# A nanobody against a Pseudomonas DUF2218 protein, mutation by mutation

The target is a DUF2218 domain-containing protein from Pseudomonas; DUF means "domain of unknown function". The sequence used here may be one domain of it.

Target sequence: MFNCHADIAMTAPSRCLRRLCRHWSHKFQVRFDETSAHIPFDPAVCELLVIEGGLRATLQSPDRDELVELQAVVVDHLQRMAGEPLQVEWRE

The binder is a nanobody, a single antibody domain that contacts its target mainly through three loops, CDR1, CDR2 and CDR3.

Starting nanobody: QVQLVETGGGLVQPGGSLRLSCTASGFTFSDYTMTWYRQAPGKQRELVAVISSAINYTNYTDSVRGRFTISRDNTKNMVYLQMNSLKPEDTAVYYCNVFLFNSWGQGTQVTVSS

The predicted pose of the binder on its target:
């Protein structure tokens, strides 16, 4: 099992989380509230958590290649939903 | 319908270069992360490179880092893979892909041999 996370600064993290989760609810069985989200890509999982000043994103997958691809996919979608440039550094 | 067409493969000597292209249609290309995968004979398909749409984020598998460069042109719905310093172990069929659509083209053969 491969894991990574990033703490991503942004101005309106709860709004960004809601927009992303509503967008992806059309394709995935997303569960979310105002501060947290669970996004199953199956077999990978993305979790989001509102933290002070931003969002914490976590990814896990049994496949390293899938994890690397999802790092890019999640960054793309978070930036689009946040409406501002984001600085994301994935850490293991 | 999503279509991905890979071109630019061929036979090249070790140390040589090739540039692969992928033409995408049937979706809003500029919204999606694009990837290159490859599959060598007798091996599982493996990720080579990934490029985001929104922030030009790129990443590579370790064996190609510093030698291959992924890029895209959203006005032409194209993704590219510049392959330099090619080695025999780079011999494979190369595919472009969009993760969320699970759609694959025919691929393009790259053969690195003396």
């Amino acid at each position: 099992m491969f894991n990574c996370h990033a703490d991503i600064a942004m101005t309106a993290p709860s709004r960004c989380l809601r927009r992303l989760c509503r967008h992806w609810s059309h394709k995935f069985q997303v569960r979310f509230d105002e501060t947290s989200a669970h996004i199953p890509f199956d077999p990978a999982v993305c979790e989001l958590l509102v933290i002070e000043g931003g969002l914490r994103a976590t990814l896990q997958s049994p496949d390293r290649d899938e994890l690397v691809e999802l790092q890019a996919v999640v960054v793309d979608h978070l930036q689009r939903m946040a409406g501002e440039p984001l600085q994301v550094e994935w850490r293991e | 319908q999503v279509q991905l067409v890979e071109t630019g493969g061929g036979l090249v000597q070790p140390g040589g270069s090739l540039r692969l292209s992928c033409t995408a249609s049937g979706f809003t290309f500029s919204d999606y992360t694009m990837t290159w995968y490859r599959q060598a004979p007798g091996k599982q398909r493996e990720l080579v490179a990934v490029i985001s749409s929104a922030i030009n984020y790129t990443n590579y598998t370790d064996s190609v880092r510093g030698r291959f460069t992924i890029s895209r042109d959203n006005t032409k719905n194209m993704v590219y893979l510049q392959m330099n310093s090619l080695k025999p172990e780079d011999t494979a069929v190369y595919y472009c892909n969009v993760f969320l659509f699970n759609s694959w083209g025919q691929g393009t053969q790259v053969t690195v041999s003396s």

Both chains are numbered sequentially as shown, not by an antibody scheme. All structures and affinity effects below are calculated; none has been measured.

## The site and the starting interface

The site is mostly helical. Target residues Val68, Leu70, Ala72, Val73 and Val75 offer nonpolar surface, and Trp90 adds an aromatic ring from a loop. Among them sit charges: Asp65, Glu69 and Asp76 are acidic, Arg80 basic. A binder here must cover greasy patches while satisfying the charges.

In the starting model, CDR1 residue Asp31 pairs with target Arg80, while Thr33 and Thr35 face target Val73 and Glu69. Framework residues Tyr37 and Leu47 reach target Glu69 and Asp65. In CDR2, Val50 and Tyr57 cover target Ala72, and Ser53 hydrogen-bonds to target Asp76. In CDR3, Phe99 rests on target Glu69 and Leu70. Each variant below is compared with the template, the best design so far.

## p.Ser52His with p.Phe99Lys

Ser52, in CDR2, makes only light contact with target Ala72 and Asp76. Phe99, in CDR3, lies against target Glu69 and Leu70. The mutations put an imidazole ring at 52 and a flexible, positively charged chain at 99.

Predicted affinity is much lower, and the template stays. The model finds no dependable placement for the variant, so its new contacts cannot be read. Lysine might attract Glu69, but it probably cannot replace the aromatic surface over Leu70. The pair leaves each mutation's share unknown.

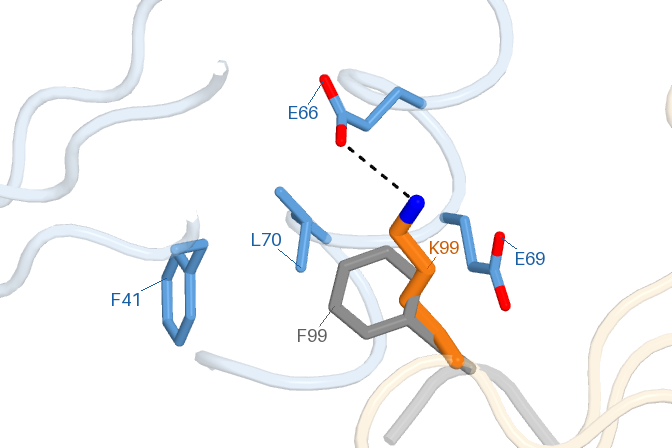
Close-up of p.Phe99Lys near target Phe41, Glu69 and Leu70, with the old side chain gray, the new one orange and target residues blue. In every panel, a dashed line is a polar contact in that particular model; the text follows the consensus of the predictions, so the two can differ.

## p.Ala54Lys with p.Tyr57Met

Both positions are in CDR2. The backbone of Ala54 hydrogen-bonds to target Asp76, and the Tyr57 ring covers target Ala72 and Trp90. The mutations introduce a long cationic chain and a flexible, non-aromatic one.

The variant is expected to reduce affinity severely, so the template is unchanged. No trustworthy pose emerges. Losing the aromatic ring beside Trp90 is a plausible cost, though Lys54 may contribute as well.

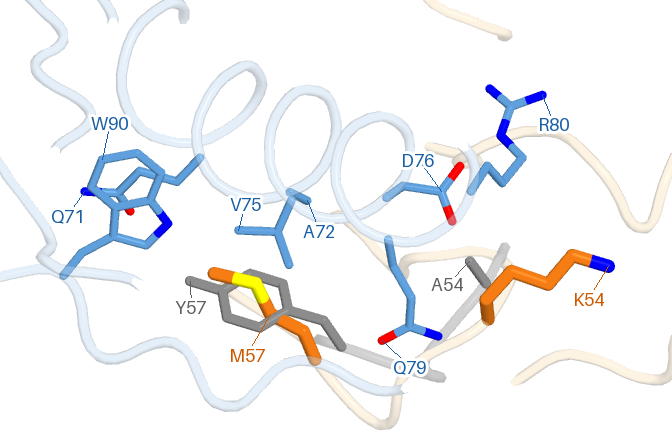
Close-up of p.Ala54Lys and p.Tyr57Met near target Ala72, Asp76, Gln79 and Trp90.

## p.Tyr57Asn with p.Phe99Ile

Tyr57 again starts on target Ala72 and Trp90, and Phe99 on target Glu69 and Leu70. Asparagine is small and polar; isoleucine stays greasy but has no ring.

This combination is computed to be strongly unfavorable, and the template carries on. The predicted placement is too uncertain to interpret. Two aromatic surfaces disappear at once, which probably leaves nonpolar target surface poorly covered, but the variant cannot say which loss matters more.

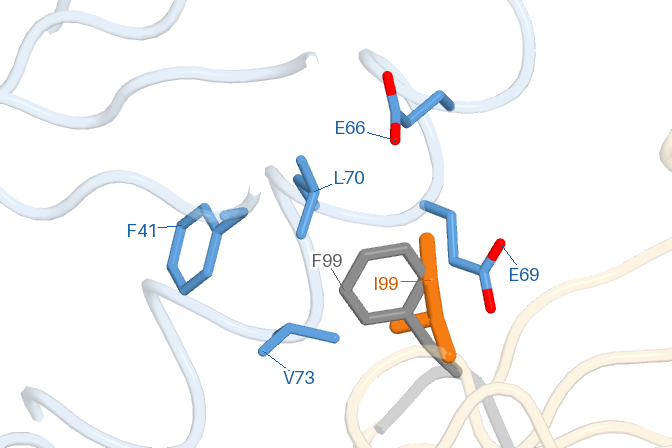
Close-up of p.Phe99Ile near target Phe41, Glu69, Leu70 and Val73.

## p.Thr33Lys with p.Val50Phe

Thr33, in CDR1, touches target Val73 and hydrogen-bonds to target Asp76. Val50, in CDR2, rests on target Ala72. Lysine brings length and charge, phenylalanine a larger ring.

Predicted affinity falls steeply; neither mutation is kept. The model does not settle on a binding pose. Both new side chains are much larger than the old ones, so crowding is a reasonable inference, with the blame still undivided.

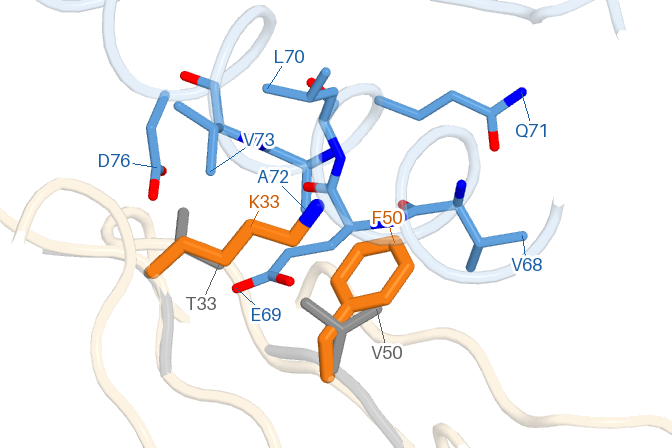
Close-up of p.Thr33Lys and p.Val50Phe, laid onto the earlier design's pose, near target Ala72, Val73 and Asp76.

## p.Ser52Leu

Here Ser52 changes alone. Its small side chain lies lightly against target Ala72 and Asp76, and leucine is larger and fully nonpolar.

The mutation is expected to reduce affinity by a large margin, leaving the template as it was. Again there is no reliable pose. Leucine's extra bulk may be hard to fit here, although without a settled structure this remains a guess.

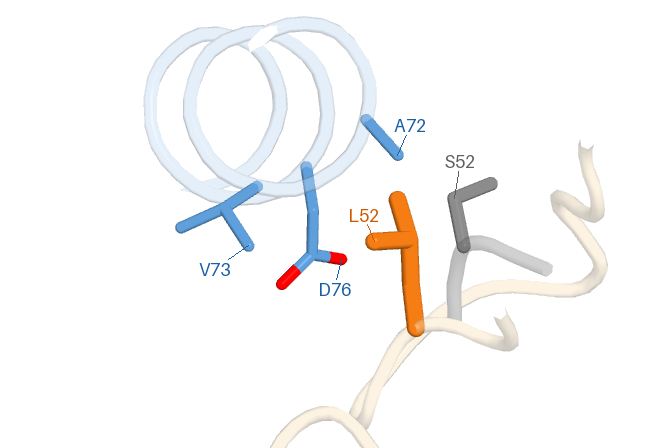
Close-up of p.Ser52Leu near target Ala72, Val73 and Asp76.

## p.Tyr57Ser with p.Phe101Val

Tyr57 covers target Ala72 and Trp90, whereas Phe101, in CDR3, has no lasting contact with the target. Both mutations shorten the side chain and remove a ring.

Predicted affinity is far lower, and the template holds its place. The variant's pose is not well defined. Serine is too small to cover what tyrosine covered, a likely part of the cost; Phe101 could still matter indirectly, and the pair does not exclude that.

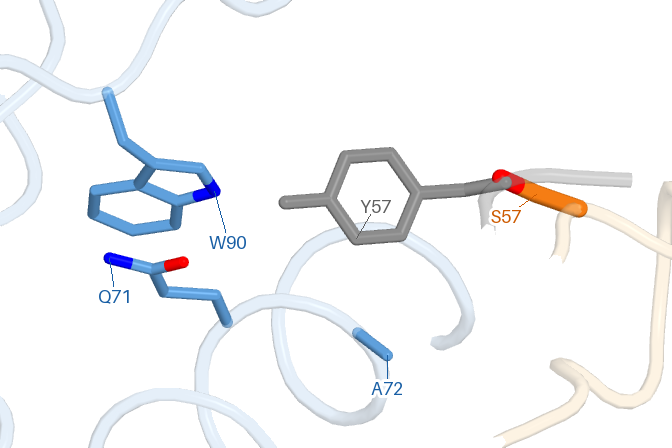
Close-up of p.Tyr57Ser near target Gln71, Ala72 and Trp90.

## p.Ser53His with p.Ile55Gln

Ser53, in CDR2, hydrogen-bonds to target Asp76 through both its backbone and its side chain. Nearby Ile55 lies on target Val75 and Gln79. The mutations offer a larger polar ring and a polar chain.

The pair is computed to be unfavorable, though less drastically than the variants so far, and the template remains. His53 keeps both hydrogen bonds and adds packing on Asp76, while Gln55 has no steady target contact. The lost nonpolar contact at 55 may explain the drop in this context.

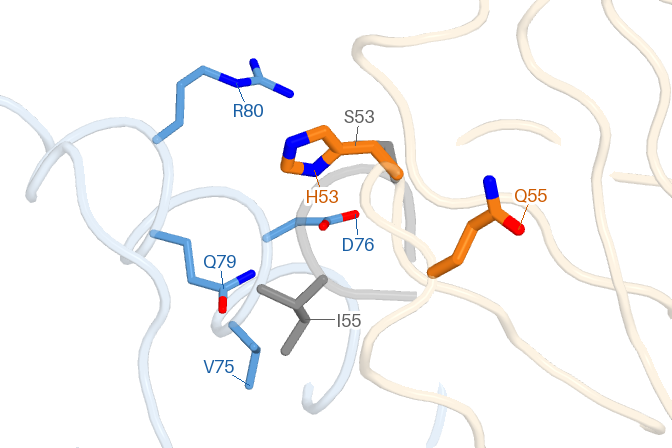
Close-up of p.Ser53His and p.Ile55Gln near target Val75, Asp76 and Gln79.

## p.Thr33Lys alone

This variant separates one mutation from an earlier pair. Thr33 still touches target Val73 and hydrogen-bonds to target Asp76.

Predicted affinity drops sharply, so threonine stays in the template. No confident placement is found. The result shows that Lys33 is enough to cause a large predicted loss without Phe50. Opposite charge near Asp76 does not rescue it, perhaps because a long charged chain suits the neighboring Val73 poorly.

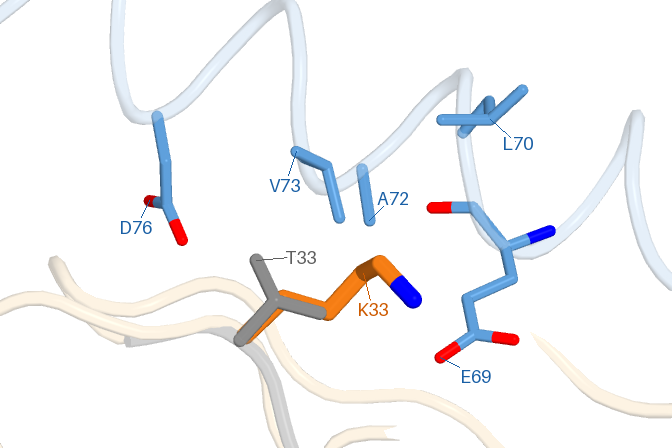
Close-up of p.Thr33Lys, laid onto the earlier design's pose, near target Glu69, Val73 and Asp76.

## p.Thr33Val

At the same position, valine is about the size of threonine but has no hydroxyl, so the hydrogen bond to target Asp76 must go.

The mutation is expected to enhance affinity, and Val33 enters the template. It now packs on target Ala72, Val73 and Asp76. Wider nonpolar contact probably outweighs the lost hydrogen bond.

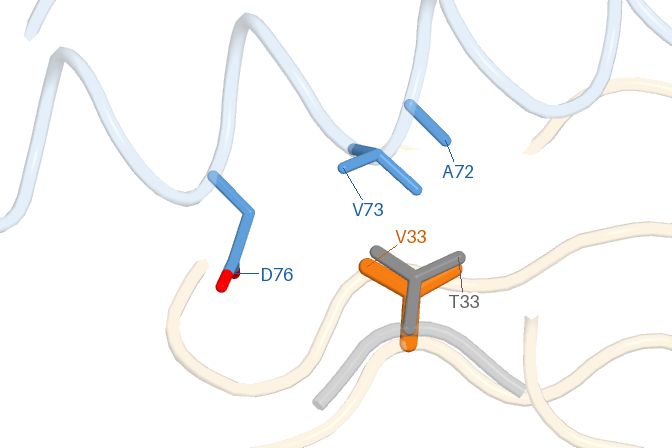
Close-up of p.Thr33Val near target Ala72, Val73 and Asp76.

## p.Ser52Val

In the current template, Ser52 packs on target Asp76. Valine is modestly larger and nonpolar.

Predicted affinity is much lower, and Ser52 is retained. Yet Val52 packs on both Ala72 and Asp76, and the binder's Asp31 gains a salt bridge with target Arg80. Against that, the Ser53 backbone loses its hydrogen bond to Asp76, and Tyr57 loses contact with target Gln71. Those losses may contribute, but the contacts do not fully explain so large a fall.

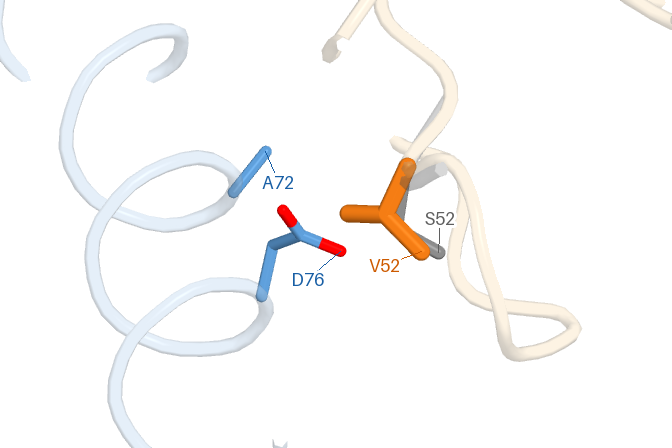
Close-up of p.Ser52Val near target Ala72 and Asp76.

## p.Ser52Val with p.Ala54Ser

Valine returns at 52, now with a change at 54, where the Ala54 backbone hydrogen-bonds to target Asp76. Serine adds a small hydroxyl.

Predicted affinity rises, and both mutations join the template. Val52 again packs on target Ala72 and Asp76; Ser54 hydrogen-bonds to target Gln79 instead of Asp76; and Phe99 reaches target Phe41. Compared with Val52 alone, Ser54 makes the difference, perhaps through its new polar contact. Ser54 is not tested without Val52.

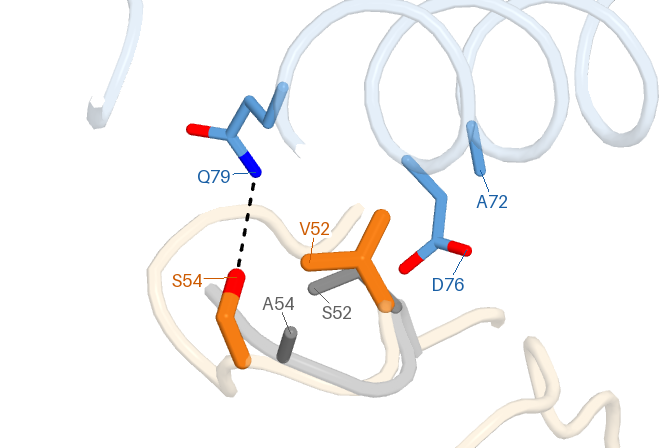
Close-up of p.Ser52Val and p.Ala54Ser near target Ala72, Asp76 and Gln79.

## p.Phe99Trp

Phe99 now packs on target Phe41, Glu69, Leu70 and Val73. Tryptophan keeps the aromatic character and enlarges the surface.

The mutation is computed to be favorable, and Trp99 becomes part of the template. It holds all four contacts and adds target Phe28, while Asp31 regains its salt bridge with target Arg80. The broader aromatic surface is the likely reason.

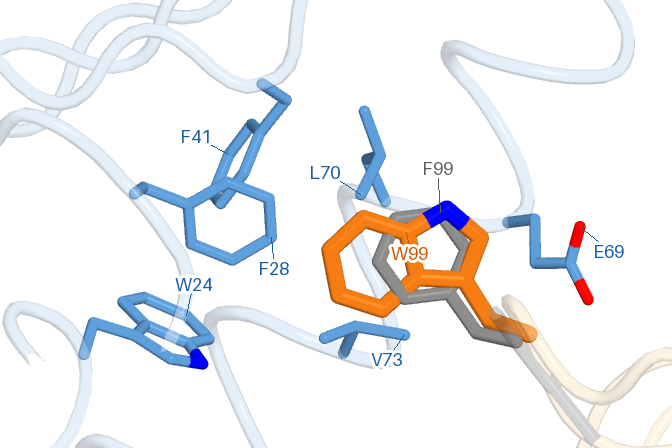
Close-up of p.Phe99Trp near target Phe28, Phe41, Leu70 and Val73.

## p.Thr35His

Thr35, in CDR1, both hydrogen-bonds to and packs on target Glu69. Histidine is also polar, but considerably larger.

Predicted affinity falls heavily, so Thr35 stays. His35 still packs on Glu69 but loses the hydrogen bond. That loss, perhaps with the added bulk, is a plausible cause.

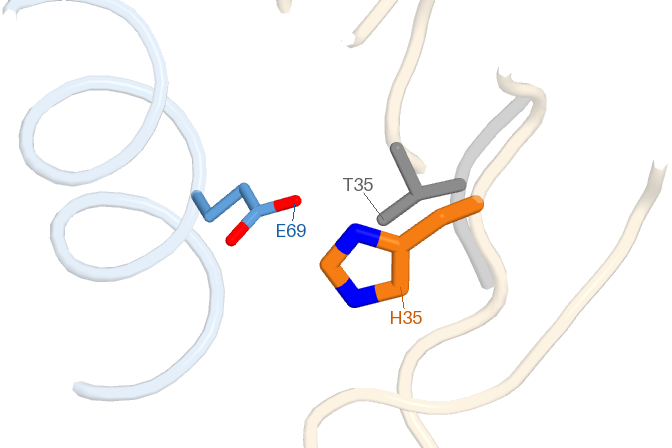
Close-up of p.Thr35His near target Glu69.

## p.Asp31Glu

Asp31, in CDR1, contacts target Arg80 through a backbone hydrogen bond and a side-chain salt bridge. Glutamate keeps the negative charge on a longer chain.

Predicted affinity is essentially unchanged, and the template keeps Asp31. The backbone hydrogen bond survives, but the salt bridge is absent from the model. That bridge may therefore add little here.

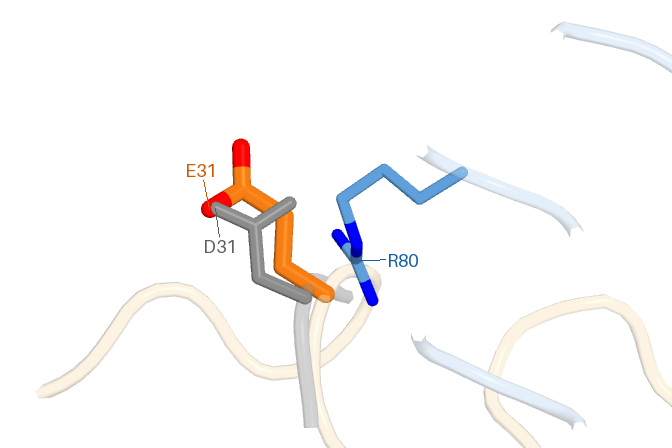
Close-up of p.Asp31Glu near target Arg80.

## p.Ser53Trp with p.Tyr57Leu

Ser53 makes its backbone and side-chain hydrogen bonds to target Asp76, and Tyr57 covers target Ala72, Val75 and Trp90. The mutations place a very large ring at 53 and remove the ring at 57.

The pair is expected to reduce affinity greatly; the template is untouched. Its pose is unresolved. Trp53 cannot copy serine's compact polar contact, and Leu57 lacks an aromatic face, but their effects cannot be separated.

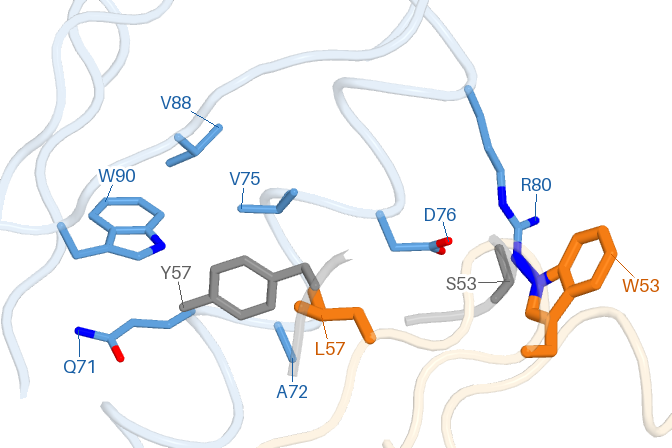
Close-up of p.Ser53Trp and p.Tyr57Leu near target Ala72, Val75, Asp76 and Trp90.

## p.Asp31Glu with p.Ser54Leu

Asp31 has its two contacts with target Arg80, and Ser54 hydrogen-bonds to target Gln79. Glutamate returns at 31, while leucine swaps polarity for nonpolar bulk at 54.

Predicted affinity stays about level, and neither mutation is carried forward. Glu31 keeps the backbone hydrogen bond and packs on Arg80, Leu54 packs on Gln79, and Ser53 gains a hydrogen bond to Arg80. New contacts probably offset the lost ones.

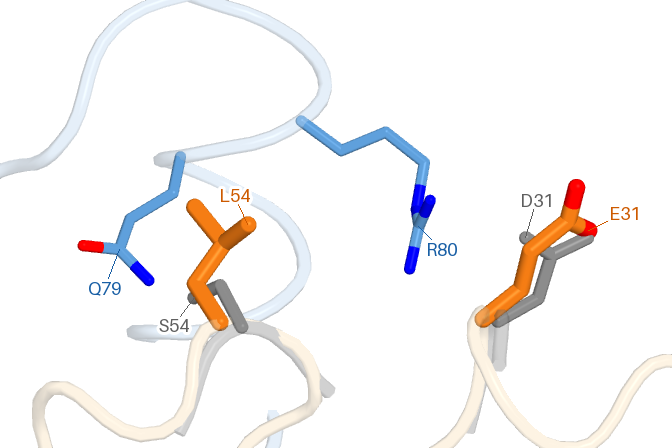
Close-up of p.Asp31Glu and p.Ser54Leu near target Gln79 and Arg80.

## p.Ser54Leu with p.Ile55Gly

Ser54 still hydrogen-bonds to target Gln79. Ile55, which packed on the target in the starting model, has no steady contact in this template. Leucine comes in at 54, and glycine removes the side chain at 55.

Predicted affinity is higher, and both mutations are adopted. Leu54 only grazes target Asp76 and Gln79, and Gly55 has no lasting contact, so the interface does not explain the gain. Glycine's flexibility may help the loop settle, but neither mutation is tested alone.

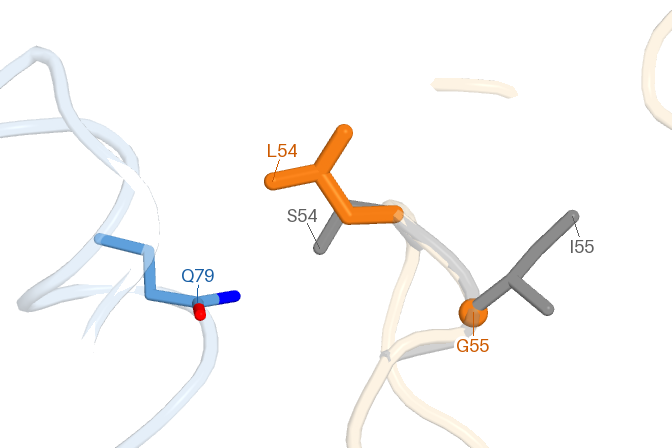
Close-up of p.Ser54Leu and p.Ile55Gly near target Gln79.

## The final design

This last variant is the overall best, with a much higher predicted affinity than the starting design. It carries p.Thr33Val, p.Ser52Val, p.Ala54Leu, p.Ile55Gly and p.Phe99Trp, and its interface is modelled with confidence.

Final nanobody: QVQLVETGGGLVQPGGSLRLSCTASGFTFSDYVMTWYRQAPGKQRELVAVIVSLGNYTNYTDSVRGRFTISRDNTKNMVYLQMNSLKPEDTAVYYCNVWLFNSWGQGTQVTVSS

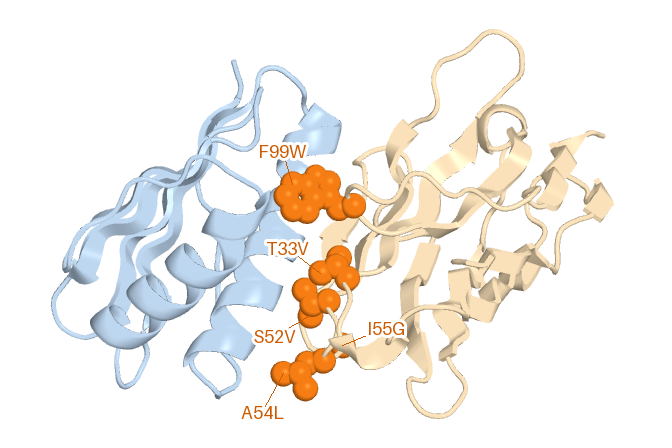
The whole final complex, with the target pale blue, the binder pale orange and the side chains that differ from the start shown as orange spheres.

## What this target wants from a binder

The predictions favor a broad aromatic residue at binder position 99, over target Phe28, Phe41, Leu70 and Val73. Tryptophan improves on phenylalanine, while lysine and isoleucine appear only in poor pairs. Tyrosine at 57 is worth keeping beside target Ala72, Val75 and Trp90: every replacement tried accompanies a large predicted loss, though always with a second mutation.

Position 33 favors a compact nonpolar side chain against target Ala72 and Val73, and lysine should be avoided. Position 35 favors threonine, small and able to hydrogen-bond to target Glu69. Serine at 53 suits target Asp76; its larger replacements fare poorly, but only in pairs. At 31, aspartate and glutamate look interchangeable beside Arg80.

The middle of CDR2 depends on context. Valine at 52 is predicted to help with serine at 54 but to hurt beside alanine, and leucine at 52 fails in the one setting tried. The final leucine and glycine at 54 and 55 are best treated as a unit. The broader lesson is to match greasy surface with compact or aromatic groups, keep small polar residues near the acids, and test neighboring loop positions together.